# Swapping residues on a nanobody against a DUF3783 protein

The target is a DUF3783 domain-containing protein from Candidatus Epulonipiscium sp.

Target sequence: MTFQKVDPMNNRPSEDPKVLLIYGYTNGELDSLISFLNMHNHEYILVSSEQTGLTLEELITQKSVQQDPVPIPLQRTIVISGYSQQELHMFLQNLKTLNVHRPIMATVTPTSKKWAFGNLVKELMLEHAQMSKQHPSLKKNN

Starting nanobody, numbered sequentially along the chain: QVQLVESGGGLVQAEGSLRLSCLVSGDISDIFSMGWYRQAPGKQREFVARIFQNGNTQYADSVRGRFTISKDNSKKTLYLQMGSLQPEDTAVYYCRLRSRSEYWGQGTQVTVSS

Predicted complex (target, then binder):
């Protein structure tokens, strides 16, 4: 997953809350994902289309603020906060066993936490599109 | 330190109701979430419900619509109102509190008779 914004050199424990931000999954696919997350004891926040104007920091700290949404399509997205490198590796390995469409992914970092969620999704979609043009077969599997 | 003490379990008839309580004692800051988990004999512990600091709630599919999680910050107490109980709800119910660390109670038995 080369379009993830993961910093492999960051070995310090994160001070951000350990939580997943989930966007873009619907209906039975969302139910499957939620069951998987609960089975593996992952905590998550479901980001609505009305919350896409909130920053990652606002979402992971559960702030109640009013912001106009950033208009984006429903794009399956998982943003990962507060996981260690080992926890992230295990999560990604376990996620591969779940029969859902693959999300675009990023981690919460000091830089990304200041981004509005919808703007981050736009950037991830652009990165994914650029990778698909360079390596058409990557869309299937790595 | 931080201790979680569950209460309110017991024996109840199918279709009955129970209210579980979890008292948080000790000093803890920056609670992220609190929740209930359960473990039936011979099964893995499973998620039941959780409530976040901002009041948002999440439920396992098996209990949605029948159980309600709530909290009273002034009493430092987490609640689980369980309605329409069925024999498959029989389990030891555990309170969980997550901050920078994770804390569990010792559990309270709920037995639903048919």
């Amino acid at each position: 997953m080369t379009f993830q914004k993961v910093d492999p050199m960051n070995n310090r424990p994160s001070e951000d809350p350990k939580v997943l931000l989930i966007y873009g999954y619907t209906n039975g696919e969302l139910d499957s994902l939620i069951s998987f997350l609960n089975m593996h004891n992952h905590e998550y926040i479901l980001v609505s289309s009305e919350q896409t104007g909130l920053t990652l920091e606002e979402l992971i700290t559960q702030k109640s603020v009013q912001q106009d949404p950033v208009p984006i399509p429903l794009q399956r997205t998982i943003v990962i906060s507060g996981y260690s490198q080992q926890e992230l590796h295990m999560f990604l390995q376990n996620l591969k066993t779940l029969n859902v469409h693959r999300p675009i992914m990023a981690t919460v970092t000091p830089t990304s936490k200041k981004w509005a969620f919808g703007n981050l999704v736009k950037e991830l979609m652009l990165e994914h599109a650029q990778m698909s043009k360079q390596h058409p077969s990557l869309k299937k599997n790595n | 330190q931080v201790q979680l003490v569950e209460s309110g379990g017991g024996l109840v008839q199918a279709e009955g109701s129970l209210r579980l309580s979890c008292l948080v004692s000790g000093d803890i800051s920056d609670i992220f979430s609190m929740g209930w988990y359960r473990q039936a004999p011979g099964k893995q512990r499973e998620f039941v419900a959780r409530i976040f600091q901002n009041g948002n709630t999440q439920y396992a599919d098996s209990v949605r619509g029948r159980f309600t999680i709530s909290k009273d910050n002034s009493k430092k107490t987490l609640y689980l109102q369980m309605g329409s109980l069925q024999p498959e709800d029989t389990a030891v119910y555990y309170c969980r509190l997550r901050s920078r660390s994770e804390y569990w109670g010792q559990g309270t038995q709920v037995t639903v008779s048919s």

All structures and binding changes here are computed predictions, and none has been confirmed by measurement.

## 1. F32R + F52L + R98S

In the starting binder, our current lead, F32 (CDR1) rests on target P17 and V19 and makes a backbone hydrogen bond to Q62. Binder F52 (CDR2) leans on Q62, while R98 (CDR3) hydrogen-bonds to the target's K18 backbone and forms a salt bridge with E43. Which bin fits this candidate: stronger binder, weaker binder, or no change?

It is predicted to be much weaker, with no reliable placement on the target. Putting a charge against nonpolar P17 and V19 may hurt, but the three swaps cannot be judged separately.

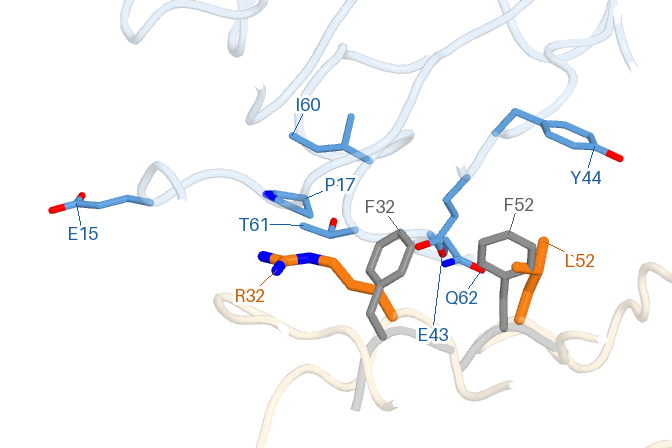
F32R + F52L, with old side chains gray, new ones orange, and target residues including P17, E43 and Q62 blue. The close-ups each come from a single predicted structure, whose polar contacts are dashed; a bond that most other predictions lack is treated as absent in the text.

## 2. Q53N

Binder Q53, in CDR2, makes a backbone hydrogen bond to target Q62. Does Q53N make this a better binder?

No, the prediction is a worse one. The shorter N53 keeps that bond, and binder R100 gains contact with target E15, so the contacts do not explain the decline.

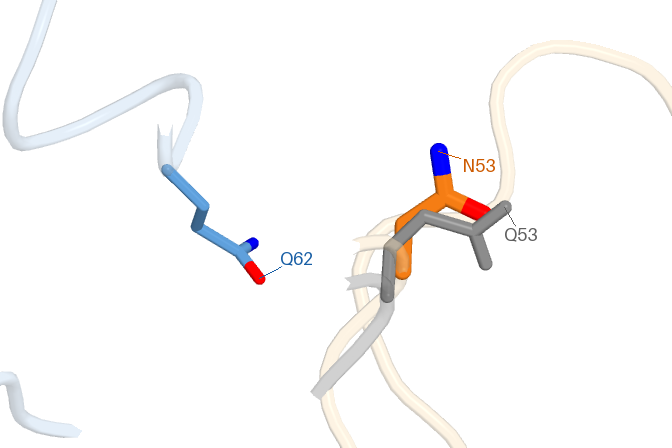
Q53N beside target Q62.

## 3. N54G

Binder N54, also in CDR2, lies against target Q62 and shares a backbone hydrogen bond with it. Does the N54G candidate show enhanced affinity over the current lead?

No, predicted affinity is greatly diminished, and no dependable binding arrangement emerges. Glycine removes the side chain and adds flexibility, which may unsettle the loop with its present neighbors.

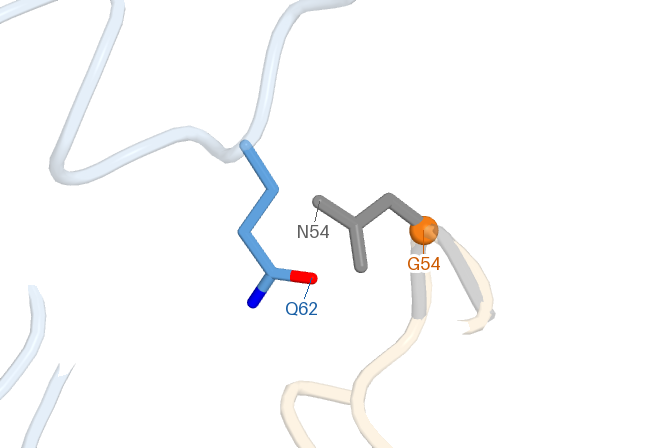
N54G near target Q62, overlaid on the earlier design's pose.

## 4. F32Y

The ring of binder F32 sits on target P17 and V19. Is F32Y a swap you would regret ordering?

Probably, since predicted binding gets much worse and the binder's position becomes uncertain. Tyrosine adds only a hydroxyl, so this nonpolar patch may lack the room or the hydrogen-bonding partner to accept it.

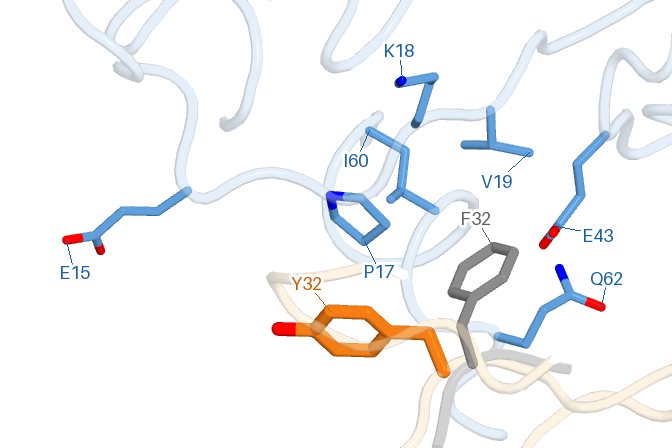
F32Y among target residues including P17, V19 and Q62.

## 5. R96T

Binder R96, in CDR3, forms a salt bridge with target E43. Can you tell whether R96T improves or worsens binding?

It worsens predicted binding sharply, leaving no trustworthy model of the complex. Threonine is short and uncharged, and losing the salt bridge is the likely cost.

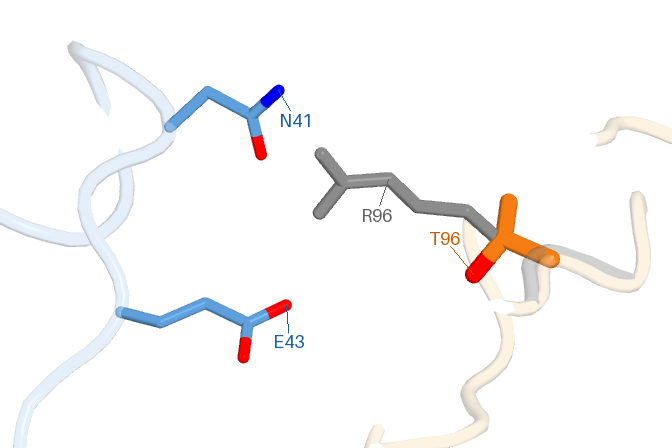
R96T near target N41 and E43, overlaid on the earlier design's pose.

## 6. F32Y + N54G + R96F

Binder F32 covers target P17 and V19, N54 touches Q62, and R96 pairs with E43. Where would you sort this candidate: stronger, weaker or unchanged?

It goes with the much weaker predicted binders and finds no clear placement. F32Y and N54G each hurt alone, and phenylalanine cannot supply a salt bridge, although its own share of the loss is unknown.

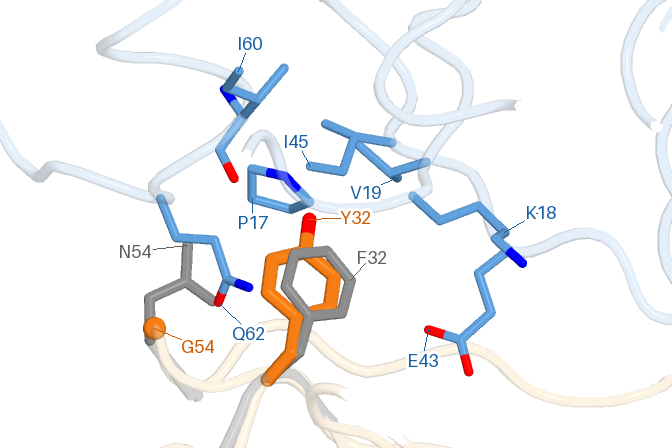
F32Y + N54G near target P17, V19 and Q62, overlaid on the earlier design's pose.

## 7. F32V + F52L + N54G

Binder F32 meets target P17 and V19, while F52 and N54 both lie against Q62. Do these smaller residues make a better binder?

Yes, in the prediction they do, and this candidate becomes the current lead. V32 keeps the old contacts and adds target E43, L52 only grazes Y44, I45 and Q62, and G54 keeps the backbone bond to Q62. Elsewhere, binder R100 reaches target E15, while R98 loses its bond to the K18 backbone and sits near that lysine's positive charge.

N54G hurt alone, so its effect depends on its company. Perhaps the smaller side chains let CDR1 and CDR2 settle together, but no single swap can take the credit.

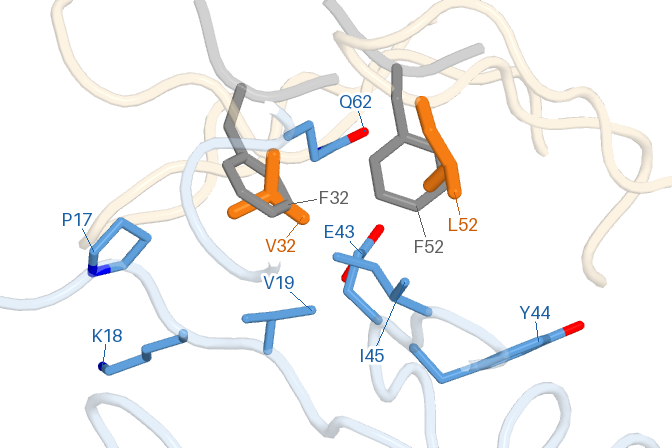
F32V + F52L among target residues including P17, V19, E43 and Q62.

## 8. V32M + L52A + R96K

Binder V32 contacts target P17, V19, E43 and Q62, L52 brushes Y44, I45 and Q62, and R96 bridges to E43. Is affinity enhanced over the current lead?

No, computed affinity falls steeply, and the binder cannot be placed with confidence. Methionine may crowd the patch, alanine may leave a gap, or lysine may miss arginine's hydrogen-bonding geometry. This candidate cannot distinguish among them.

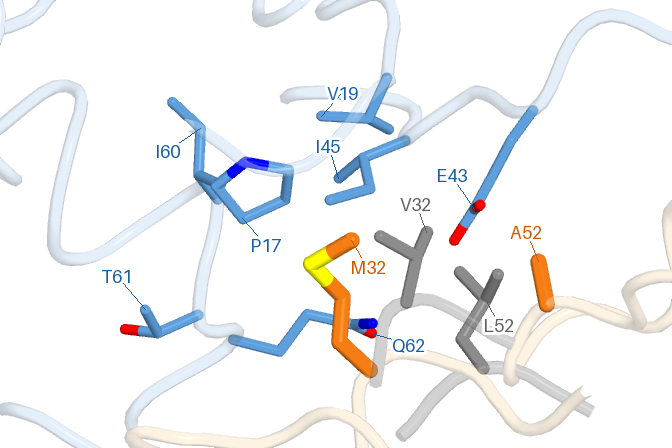
V32M + L52A near target P17, V19, I45 and Q62.

## 9. R100Y

Binder R100, in CDR3, rests against target E15. Would you regret ordering R100Y?

Probably, as binding is predicted to get far worse, with no convincing bound arrangement. A flexible, positive side chain plausibly suits this acidic target loop better than a neutral ring does.

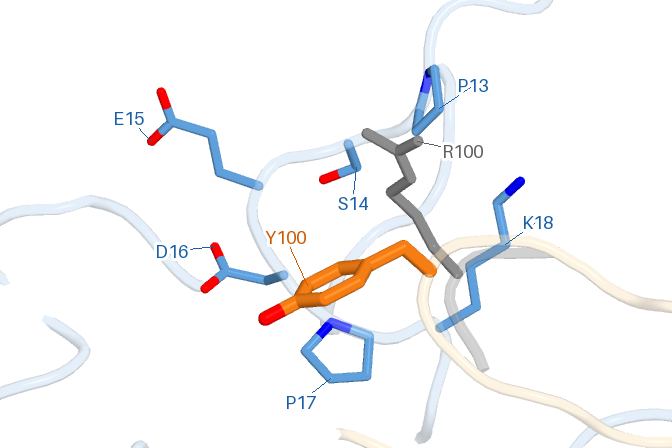
R100Y beside the target loop from P13 to K18.

## 10. R98N

Binder R98 forms a salt bridge with target E43 and lies against the like-charged K18. Does R98N improve or worsen binding?

It improves predicted binding greatly and is carried into the current lead. N98 hydrogen-bonds to both E43 and the K18 backbone. Binder framework residues R45 and F47 gain backbone hydrogen bonds to target N41, although V32 loses E43 and R50 loses a hydrogen bond to target N38. A short, neutral amide probably serves both neighbors without repelling the lysine.

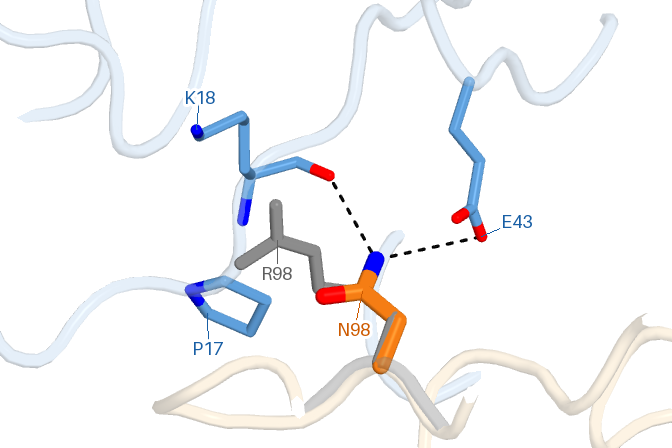
R98N near target P17, K18 and E43, with the old binder overlaid on the new pose.

## 11. L52R + Y59F + S101K

Binder L52 lightly touches target E43, Y44, I45 and Q62. Binder Y59 (CDR2) skims target N38, and S101 (CDR3) has no lasting contact. Is the right bin stronger, weaker or no change?

The prediction says much weaker. R52 gains a salt bridge with E43 and a hydrogen bond to the Y44 backbone, and binder Q58 gains a bond to Y44. Neither F59 nor K101 steadily touches the target. However, binder Q53 and G54 lose their backbone bonds to Q62, and F47 leaves N38. These losses may outweigh the gains, though no swap is isolated.

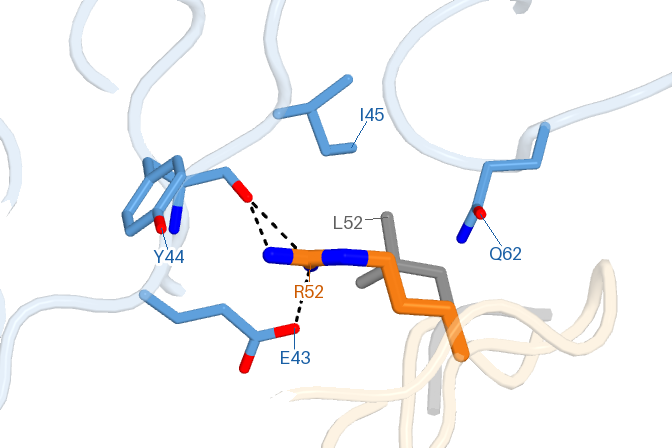
L52R beside target E43, Y44, I45 and Q62.

## 12. N98K

Binder N98 hydrogen-bonds to target E43 and the K18 backbone. Does N98K make a better binder?

No, a far worse one is predicted. K98 touches both residues but loses the hydrogen bonds and brings positive charge back beside K18. The binder shifts, giving up the R45 and F47 bonds to target N41 while restoring V32's contact with E43 and R50's bond to N38. This echoes the arginine version, suggesting that a long, positive side chain fits poorly here.

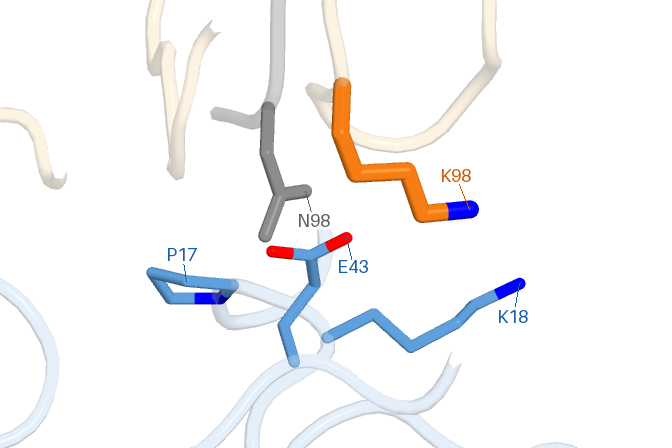
N98K near target P17, K18 and E43.

## 13. S33H

Binder S33, in CDR1, hydrogen-bonds to target E43. Does S33H show enhanced affinity over the current lead?

No, modelled affinity is much diminished, and no reliable complex forms. Histidine can hydrogen-bond too, but its ring is probably too bulky for the crowded space around E43.

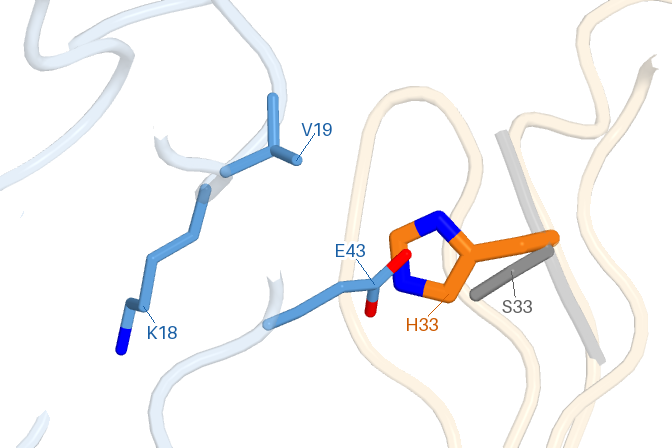
S33H near target K18, V19 and E43, overlaid on the earlier design's pose.

## 14. S99G

Binder S99, in CDR3, makes only glancing contact with target P17. Is S99G an order you would regret?

Not really, because predicted binding is about the same, and the current lead stays. G99 skims target D16, P17 and K18, and binder L52 settles against Q62. The serine side chain seems to contribute little.

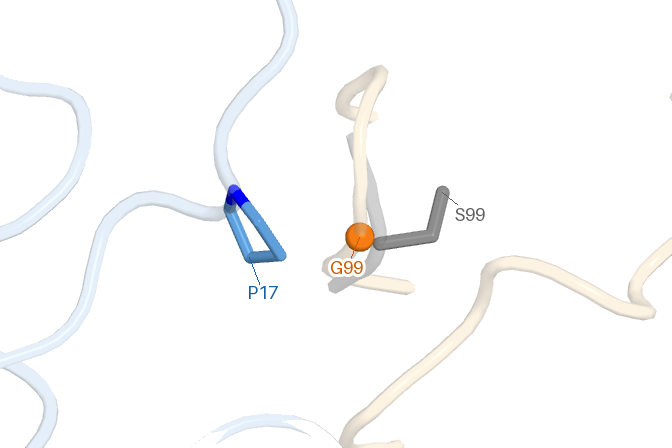
S99G beside target P17.

## 15. S33A + L52F + Q58E

Binder S33 bonds to target E43, and L52 brushes E43, Y44, I45 and Q62. Binder Q58 (CDR2) rests on Y44 and hydrogen-bonds to its backbone. Can you tell whether these swaps improve or worsen binding?

They worsen it greatly in the prediction, leaving the binder's placement unresolved. Alanine drops the hydroxyl, phenylalanine restores bulk, and glutamate lacks glutamine's hydrogen-bond donor. Any of these could contribute.

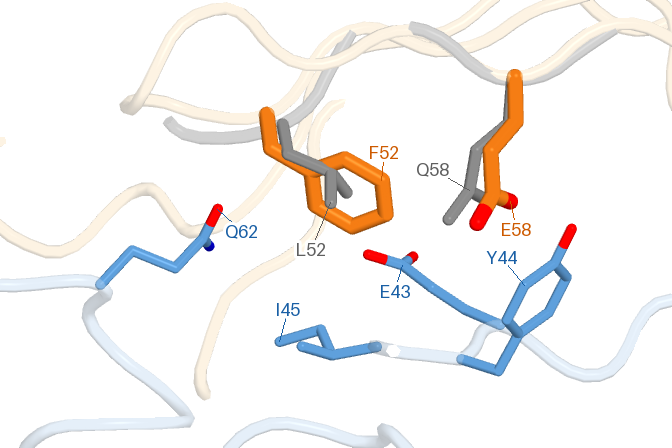
L52F + Q58E near target E43, Y44, I45 and Q62, overlaid on the earlier design's pose.

## The best design

Candidate 10, carrying F32V + F52L + N54G + R98N, is the best overall. It is predicted to bind far better than the start, with a confidently modelled interface.

Final sequence: QVQLVESGGGLVQAEGSLRLSCLVSGDISDIVSMGWYRQAPGKQREFVARILQGGNTQYADSVRGRFTISKDNSKKTLYLQMGSLQPEDTAVYYCRLNSRSEYWGQGTQVTVSS

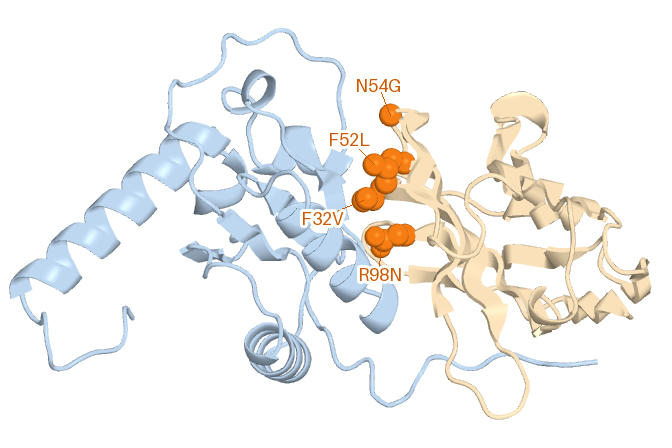
The final complex, with the target pale blue, the binder pale orange, and side chains that differ from the start as orange spheres.

## What this target wants

The predictions favor surrounding target E43 with salt bridges from binder R50 and R96 and hydrogen bonds from the small, polar S33 and N98. Beside target K18, they favor a neutral amide at binder position 98, while binder E102 supplies a salt bridge to the lysine.

Target P17 takes a nonpolar partner at binder position 32, with valine favored as part of the V32, L52 and G54 combination. The binder's backbone at 32, 53 and 54 holds target Q62, binder Q58 holds Y44, and framework residues Y37, R45 and F47 cover N38 and N41.

The predictions argue against lysine or arginine at binder position 98, tyrosine at 32 or 100, histidine at 33, asparagine at 53, losing R96, and making N54G alone. They also caution against gaining a salt bridge at the expense of the backbone bonds to target Q62.